Interviewer: The target is the ATP synthase epsilon chain from Pseudobdellovibrionaceae: MFKLNFATPDKKVVTDMELEEITLPAFSGELNVLPGHSPLMTTLEAGILKYRLKNGQTDKVAISWGYCQISTEAVNVLAETAVHADEIEVKVVEEHLKQFENKLATESLDEVDWEKTRHEIGRLKAEIDLVGENKKH

The starting nanobody, numbered sequentially, is: QVQLQESGGGLVQAGGSLRLSCAASGSDLRILEGGWYRQAPGKLRELVAAIEINGATKYADSVKGRFTISRDNAKNTVYLQMNSLKAEDTAVYYCNALILVGDKPKHYWGQGTQVTVSS

Co-folded model of the target and the binder:
Amino acid sequence: MFKLNFATPDKKVVTDMELEEITLPAFSGELNVLPGHSPLMTTLEAGILKYRLKNGQTDKVAISWGYCQISTEAVNVLAETAVHADEIEVKVVEEHLKQFENKLATESLDEVDWEKTRHEIGRLKAEIDLVGENKKH
Amino acid sequence: QVQLQESGGGLVQAGGSLRLSCAASGSDLRILEGGWYRQAPGKLRELVAAIEINGATKYADSVKGRFTISRDNAKNTVYLQMNSLKAEDTAVYYCNALILVGDKPKHYWGQGTQVTVSS
């Protein structure tokens, strides 16, 4: 059986569910995984994670960054954040994105603050992209 | 706990070469992704190159064909070979790595190493 486990530090999004397909925002671009995929480990970037379970459940989630391990038996995903479209207030996200982009462009940031700011920008862009994708449907 | 140690920076003439190293110290760690960023005075910090656990790489357009990133997993070290150096490559170069210790990944930064390219 080919299973999905998907979690953040704060919650388990999917636990040990049989997987039909998952699409991940991997280091080299979009990675599509089906049962029988070769073993692989990769980092994940900010973007949209999509999956379909064998029981018919589908989902789309904006993630900030993470990593994924694919074995012969499972896909294991750990993301730093995971947000669904109905959790996103677009105008608030757009305002915050402007603030963080301006901060990155104008302030003298140390390594930790620079890293946090870049990750927030990536997260917020992924959230905007997720809302935009849902409106096209 | 986990520390990144950069080395290999310095003063070099235009057209010359340098090799930067970034060694991760600590027990029971795996580098999931390593990379180099640079910041020149008055400029924003920018990505130079990154390499992930499977060996896939990314490069800034300004360094493609001149710089090569590589990794040695046995030594927990990421390298940046910088060839055909130009004055515009002058900056502090910072190593960054996403490192898995146990089952918890975290980002780490080096303290930076100065690269100065003279004409």
């Amino acid at each position: 059986m080919f299973k999905l486990n998907f979690a953040t530090p704060d919650k388990k999004v999917v636990t040990d569910m049989e997987l039909e397909e998952i699409t991940l925002p991997a280091f080299s671009g979009e990675l599509n995984v089906l049962p029988g995929h070769s073993p692989l480990m990769t980092t994940l970037e900010a973007g949209i994670l999509k999956y379909r379970l064998k029981n018919g459940q589908t989902d789309k989630v904006a993630i900030s960054w993470g990593y994924c391990q694919i074995s012969t038996e499972a896909v294991n995903v750990l993301a730093e954040t995971a947000v669904h479209a109905d959790e996103i207030e677009v105008k608030v996200v757009e305002e915050h994105l402007k603030q963080f982009e301006n901060k990155l462009a104008t302030e003298s940031l140390d390594e930790v603050d620079w890293e946090k700011t870049r990750h927030e920008i990536g997260r917020l862009k992924a959230e905007i992209d997720l809302v935009g994708e849902n409106k096209k449907h | 706990q986990v520390q990144l140690q950069e080395s290999g920076g310095g003063l070099v003439q235009a057209g010359g070469s340098l090799r930067l190293s970034c060694a991760a110290s600590g027990s029971d760690l795996r580098i999931l992704e390593g990379g180099w960023y640079r910041q020149a005075p008055g400029k924003l910090r920018e990505l130079v190159a990154a390499i992930e656990i499977n060996g896939a790489t990314k490069y800034a357009d300004s360094v493609k064909g001149r710089f090569t990133i590589s990794r040695d997993n046995a030594k927990n070290t990421v390298y940046l070979q910088m060839n055909s150096l130009k004055a515009e490559d002058t900056a502090v170069y910072y190593c960054n790595a996403l490192i898995l210790v146990g089952d918890k990944p975290k980002h780490y930064w080096g303290q930076g190493t100065q690269v100065t390219v003279s004409s």

Designer: All structures and outcomes here are computed, not measured.

Interviewer: The first mutant carries Leu32Ile, Ala56Arg, Leu100Phe and Asp103Thr. Both leucines pack on target Tyr67, Ala56 on target Phe27, and Asp103 grazes target Tyr67 and Leu78. Is it predicted to bind better?

Designer: No, far worse, with no reliable pose. Larger side chains may crowd the target's aromatic rings, but no single replacement can be blamed.

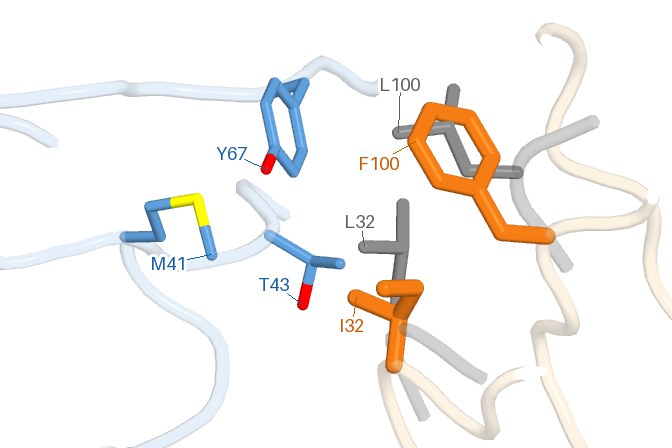
Leu32Ile and Leu100Phe near target Met41, Thr43 and Tyr67, with old side chains gray, new ones orange and target residues blue. Each close-up shows one of several predicted models, with close polar atoms joined by dashes; the text goes by what most predictions agree on, which may be fewer bonds.

Interviewer: Next come Arg30Ile and His107Phe. Arg30 brushes target Met41; His107, in CDR3, sits against target Trp65, Glu115 and His119, hydrogen-bonding to the last. Suppose I claim this beats the start?

Designer: The prediction agrees, making it the current lead. Ile30 has no steady contact, while Phe107 keeps the packing without the hydrogen bond, perhaps because that aromatic pocket suits a nonpolar ring. Binder Glu52 also gains a hydrogen bond to target Thr43's backbone.

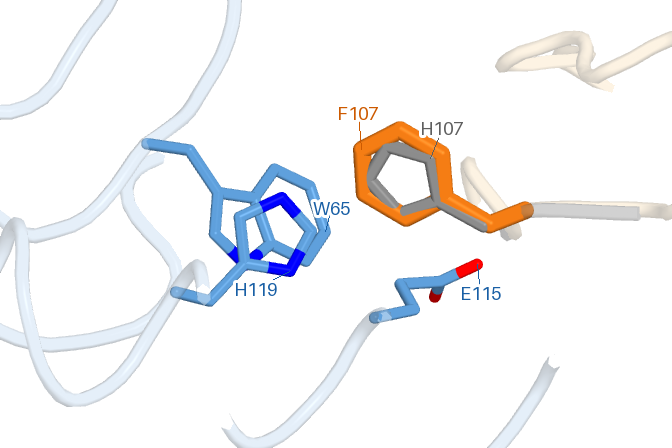
His107Phe beside target Trp65, Glu115 and His119.

Interviewer: Do Glu52Asp, Pro105Phe and Phe107His reduce affinity? Glu52, in CDR2, touches target Phe27 and hydrogen-bonds to Thr42 and Thr43; Pro105 rests on target Tyr67 and Leu78, and Phe107 in its pocket.

Designer: Yes, predicted affinity falls. Phe105 adds contact with target Trp65 and Gly66, and His107 regains its bond, but the shorter Asp52 loses its hydrogen bonds, which may outweigh those gains.

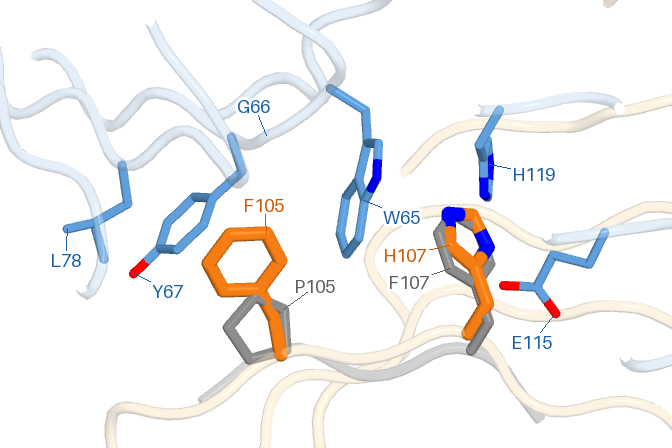
Pro105Phe and Phe107His with target Trp65, Tyr67, Leu78 and His119.

Interviewer: Say whether Glu33Arg with Leu100Met raises binding. Glu33, in CDR1, touches target Phe27 and hydrogen-bonds to Thr43; Leu100 meets target Tyr67.

Designer: It lowers predicted binding. Arg33 keeps those contacts and adds a salt bridge to target Glu45, while Met100 stays on Tyr67, so the contacts leave the drop unexplained.

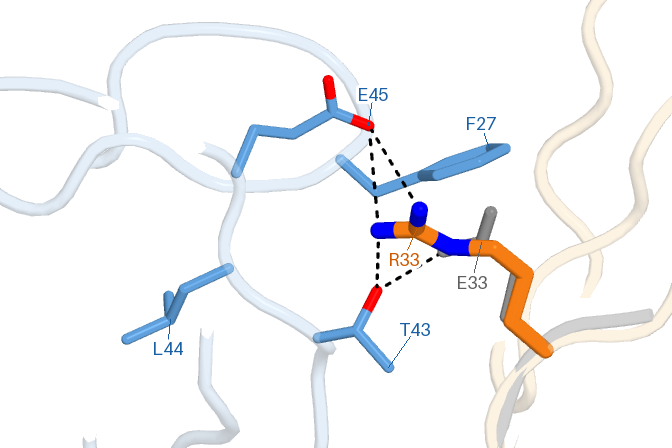
Glu33Arg near target Phe27, Thr43 and Glu45.

Interviewer: Do Ile53Phe, Ala56Val and Leu98Val loosen the hold? The old residues lie against target Met41, Phe27 and Trp65, respectively.

Designer: Yes, greatly, in the model. Phe53 and Val56 keep their partners, but Val98 trades target Trp65 for Thr43, and binder Glu52 loses hydrogen bonds. Extra bulk may displace CDR2.

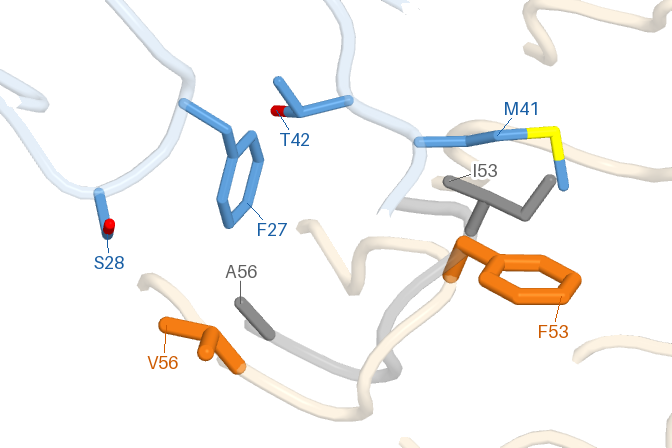
Ala56Val and Ile53Phe near target Phe27 and Met41.

Interviewer: Take Asn54Asp, Ala56Ile, Lys58Arg and Phe107His. Asn54 hydrogen-bonds to target Met41's backbone, Ala56 and Lys58 flank target Phe27, Lys58 also bonds to its backbone and to target Glu45, and Phe107 occupies its pocket. A better binder?

Designer: It is predicted to be far worse, without a dependable pose. The close fit around target Phe27 may not tolerate larger neighbours.

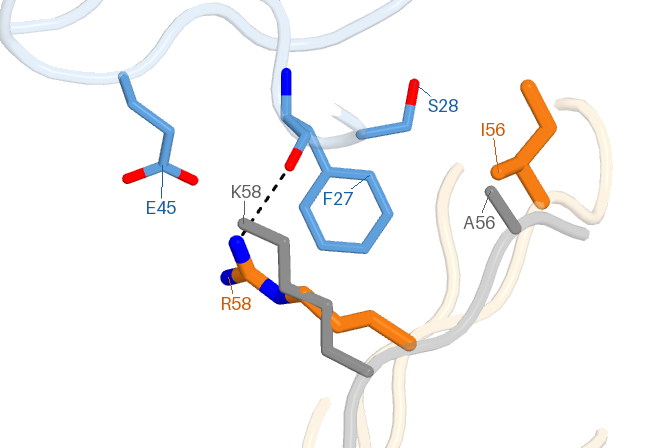
Lys58Arg and Ala56Ile near target Phe27, Ser28 and Glu45.

Interviewer: Now Glu52Asp, Leu98Arg, Lys104Arg and Phe107His. Glu52 bonds to the target threonines, Leu98 and Phe107 touch target Trp65, and Lys104 has no steady partner. Would you agree this improves on the current lead?

Designer: No, it is predicted to bind worse. Arg98 keeps Trp65 and Arg104 skims target Pro9, but Asp52 retains only target Phe27, and His107 only target Glu115. Those losses probably matter.

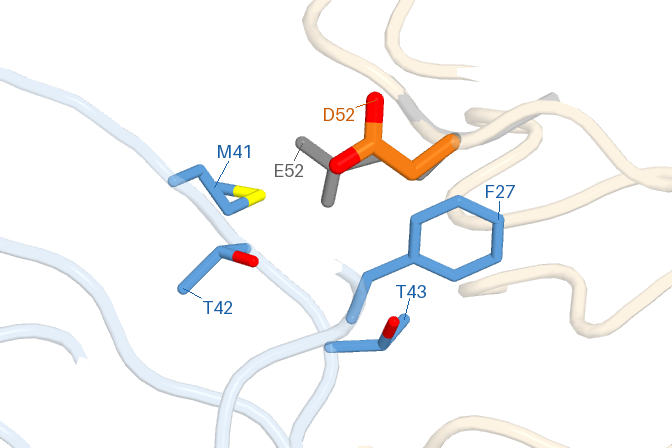
Glu52Asp near target Phe27, Thr42 and Thr43.

Interviewer: Does combining Glu33Arg, Glu52Asp, Leu100Met and Phe107His reduce affinity? The glutamates contact target Phe27 and Thr43, Glu52 also Thr42; Leu100 touches target Tyr67, and Phe107 its pocket.

Designer: No, predicted affinity rises, and this becomes the current lead. Arg33 bridges to target Glu45, Met100 keeps Tyr67, and His107 hydrogen-bonds to target Glu115. Asp52 now bonds to both threonines, including Thr43's backbone. Each replacement has appeared in a weaker mutant, suggesting cooperation: Arg33 may steady Asp52 where Glu33 repelled it.

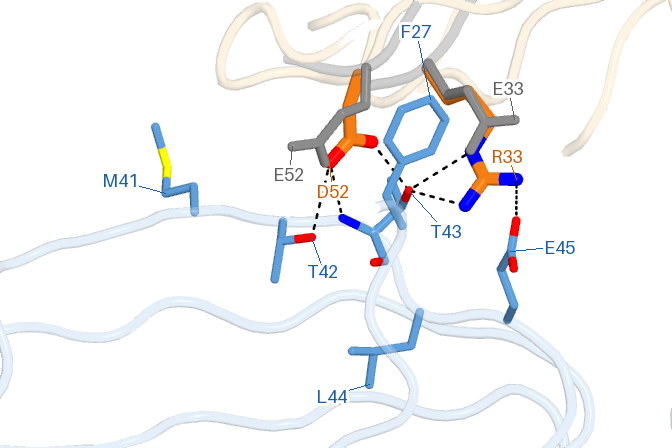
Glu52Asp and Glu33Arg with target Phe27, Thr42, Thr43 and Glu45.

Interviewer: Do Arg33Asp, Ile53Phe, Leu98Val and Asp103Ser raise binding? Arg33 pairs with target Glu45, Ile53 covers target Met41 and Thr42, Leu98 meets target Trp65, and Asp103 grazes target Leu78.

Designer: They lower it sharply in the prediction. Asp33 loses the salt bridge, Phe53 loses Thr42, Val98 leaves Trp65, and Ser103 stays peripheral. Binder Asp52's hydrogen bonds vanish, consistent with its needing a positive neighbour.

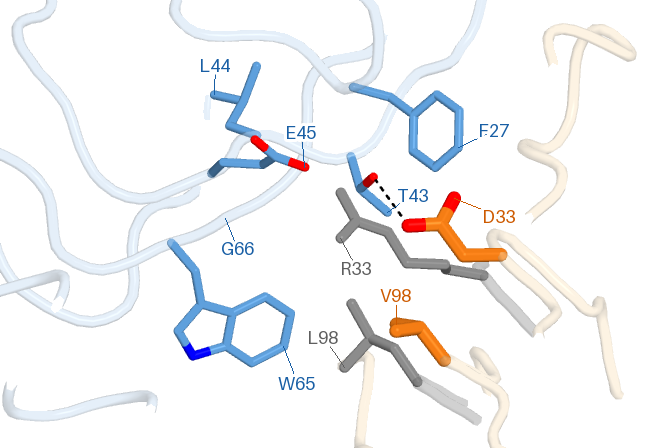
Arg33Asp and Leu98Val near target Thr43, Glu45 and Trp65.

Interviewer: Do Thr57Tyr, Asp103Gly and His107Phe weaken the grip? Thr57 and Asp103 only brush target Phe27 and Leu78, respectively; His107 lies in the pocket, bonded to target Glu115.

Designer: No, the modelled grip is firmer, giving a new current lead. Tyr57 and Gly103 remain marginal, binder Pro105 leaves target Leu78, and Phe107 packs without the hydrogen bond. Phenylalanine here has again accompanied a gain, though never alone.

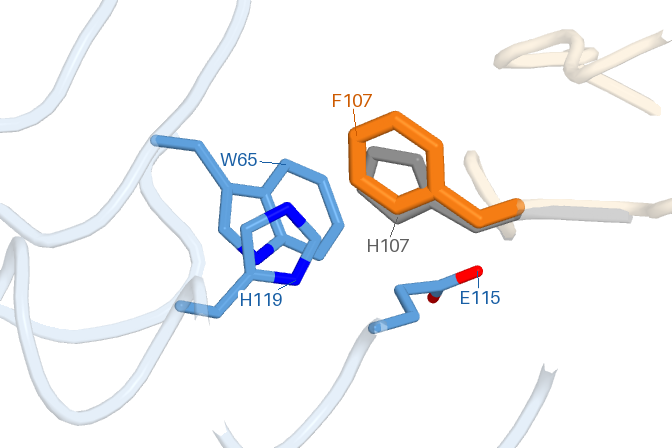
His107Phe among target Trp65, Glu115 and His119.

Interviewer: Consider Asp52Lys, Gly103Arg and Pro105His. Asp52 bonds to the target threonines, Gly103 skims target Leu78, and Pro105 rests on target Trp65. Is this predicted to be better?

Designer: No, far worse, and no trustworthy pose emerges. Lysine cannot accept hydrogen bonds as aspartate does, and may repel binder Arg33; the CDR3 replacements could also contribute.

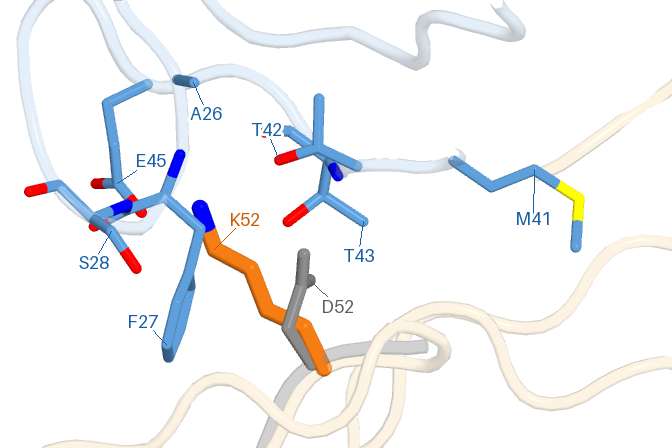
Asp52Lys laid onto the earlier design's pose, near target Phe27, Thr42 and Thr43.

Interviewer: Asp52Glu and Ile53Met alter the residue bonded to the target threonines and its neighbour on target Met41 and Thr42. I claim stronger binding. Do you agree?

Designer: I disagree; predicted binding is far weaker. Glu52 keeps the hydrogen bonds, and Met53 keeps Met41 but loses Thr42. Longer side chains may fit less comfortably, though the contacts hardly explain so large a fall.

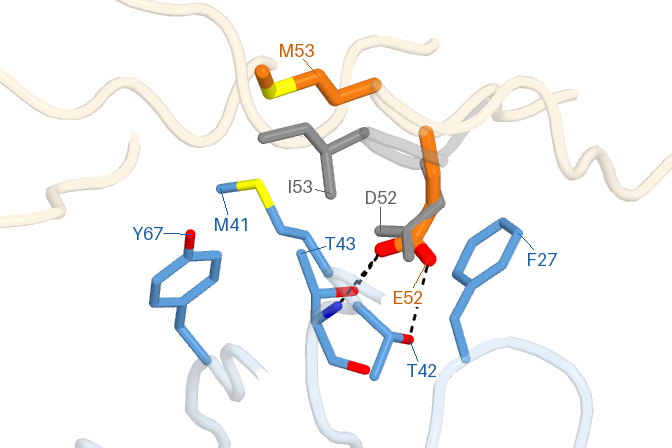
Asp52Glu and Ile53Met beside target Met41, Thr42 and Thr43.

Interviewer: Do Arg33Glu, Tyr57Thr and Leu98Phe cost affinity? Arg33 engages target Phe27, Thr43 and Glu45, Tyr57 brushes Phe27, and Leu98 touches target Trp65.

Designer: Yes, a great deal, by prediction. Thr57 stays marginal and Phe98 adds target Thr43 and Gly66, but Glu33 forfeits the salt bridge and binder Asp52 loses its hydrogen bonds. Clustered negative charge is a plausible cause.

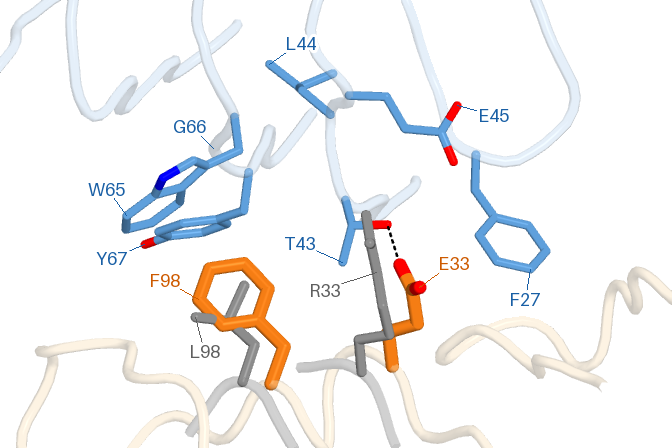
Arg33Glu and Leu98Phe near target Thr43, Glu45 and Trp65.

Interviewer: Say whether Asp52Glu, Ala56Val and Phe107Pro raise binding. Asp52 holds the target threonines, Ala56 meets target Phe27, and Phe107 fills its pocket.

Designer: They don't; computed binding drops steeply. Glu52 keeps its bonds, but Val56 only grazes target Phe27 and Ser28, Pro107 loses target Trp65 and His119, and binder Lys58 loses its salt bridge. Both patches seem to suffer.

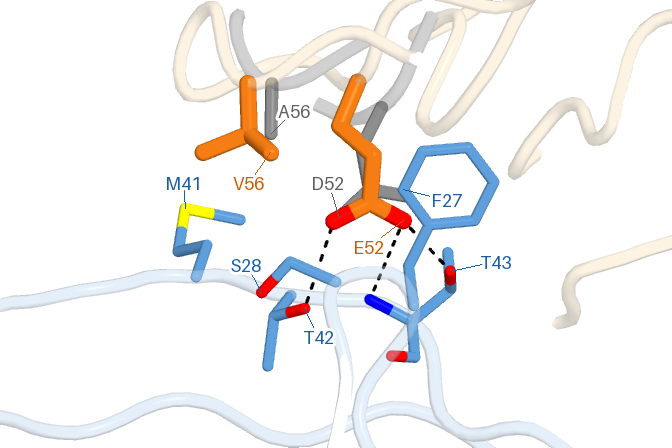
Asp52Glu and Ala56Val near target Phe27, Ser28 and Thr43.

Interviewer: Is the hold reduced by Asp52Gln, Lys58Ile and Phe107Tyr? Asp52 bonds to the target threonines, Lys58 to target Phe27's backbone and Glu45, and Phe107 packs in the pocket.

Designer: Yes, the predicted hold is far weaker, with no credible pose. Isoleucine cannot make lysine's polar bonds and glutamine lacks aspartate's charge, so tyrosine need not be responsible.

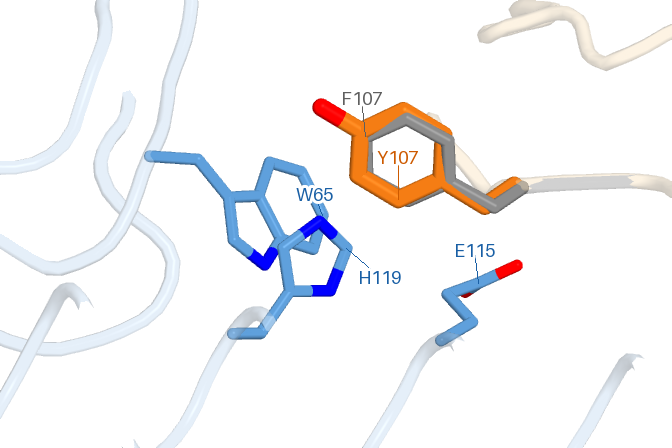
Phe107Tyr laid onto the earlier design's pose, beside target Trp65, Glu115 and His119.

Interviewer: What about Arg33Ser, Gly103Asp and Phe107Trp? Arg33 reaches target Thr43 and Glu45, Gly103 skims target Leu78, and Phe107 sits in its pocket. Is this mutant better?

Designer: No, it is predicted to be far worse. Trp107 keeps the pocket contacts and Asp103 brushes target Tyr67, but Ser33 makes only glancing contact and binder Asp52 loses some hydrogen bonds. Removing the arginine probably unsettles that network.

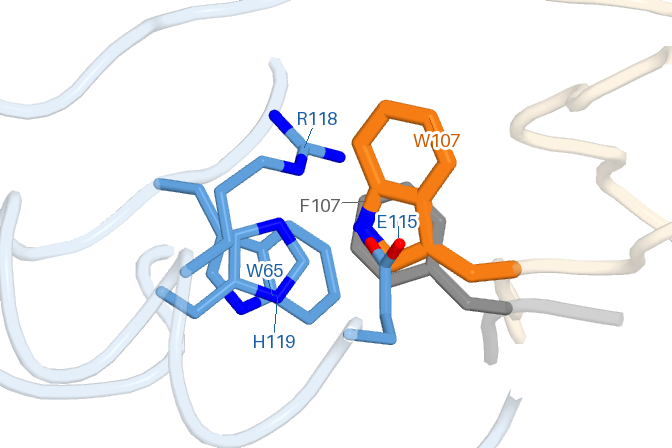
Phe107Trp among target Trp65, Glu115, Arg118 and His119.

Interviewer: Which design is best overall?

Designer: The current lead, carrying Arg30Ile, Glu33Arg, Glu52Asp, Thr57Tyr, Leu100Met, Asp103Gly and His107Phe. It has a confidently modelled interface and is predicted to bind far better than the start: QVQLQESGGGLVQAGGSLRLSCAASGSDLIILRGGWYRQAPGKLRELVAAIDINGAYKYADSVKGRFTISRDNAKNTVYLQMNSLKAEDTAVYYCNALIMVGGKPKFYWGQGTQVTVSS

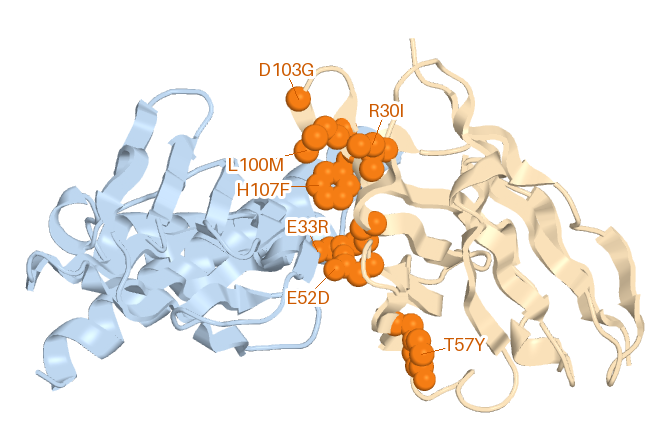
The whole final complex, target pale blue and binder pale orange, with side chains that differ from the start as orange spheres.

Interviewer: What does this target want from a binder?

Designer: Around target Phe27, Thr42, Thr43 and Glu45, the predictions favor positive Arg33 paired with short, acidic Asp52, supported by Lys58 and small Ala56. Binder Ile53 and Asn54 supply packing and a backbone hydrogen bond at target Met41.

On target Trp65 and Tyr67, they favor nonpolar side chains: binder Leu32, Leu98, Met100 and Pro105. Position 107 suits a ring against target Trp65, Glu115 and His119, with phenylalanine tentatively preferred to histidine. Framework residues Tyr37, Arg45, Tyr94 and Trp109 cover the target helix bearing Glu111 and Trp114, though none is varied here.

The predictions disfavor an acidic or small residue at 33 alongside Asp52, more bulk at 53 or 56, and giving up Lys58. These lessons all come from combined replacements, and added contacts alone do not guarantee better predicted binding.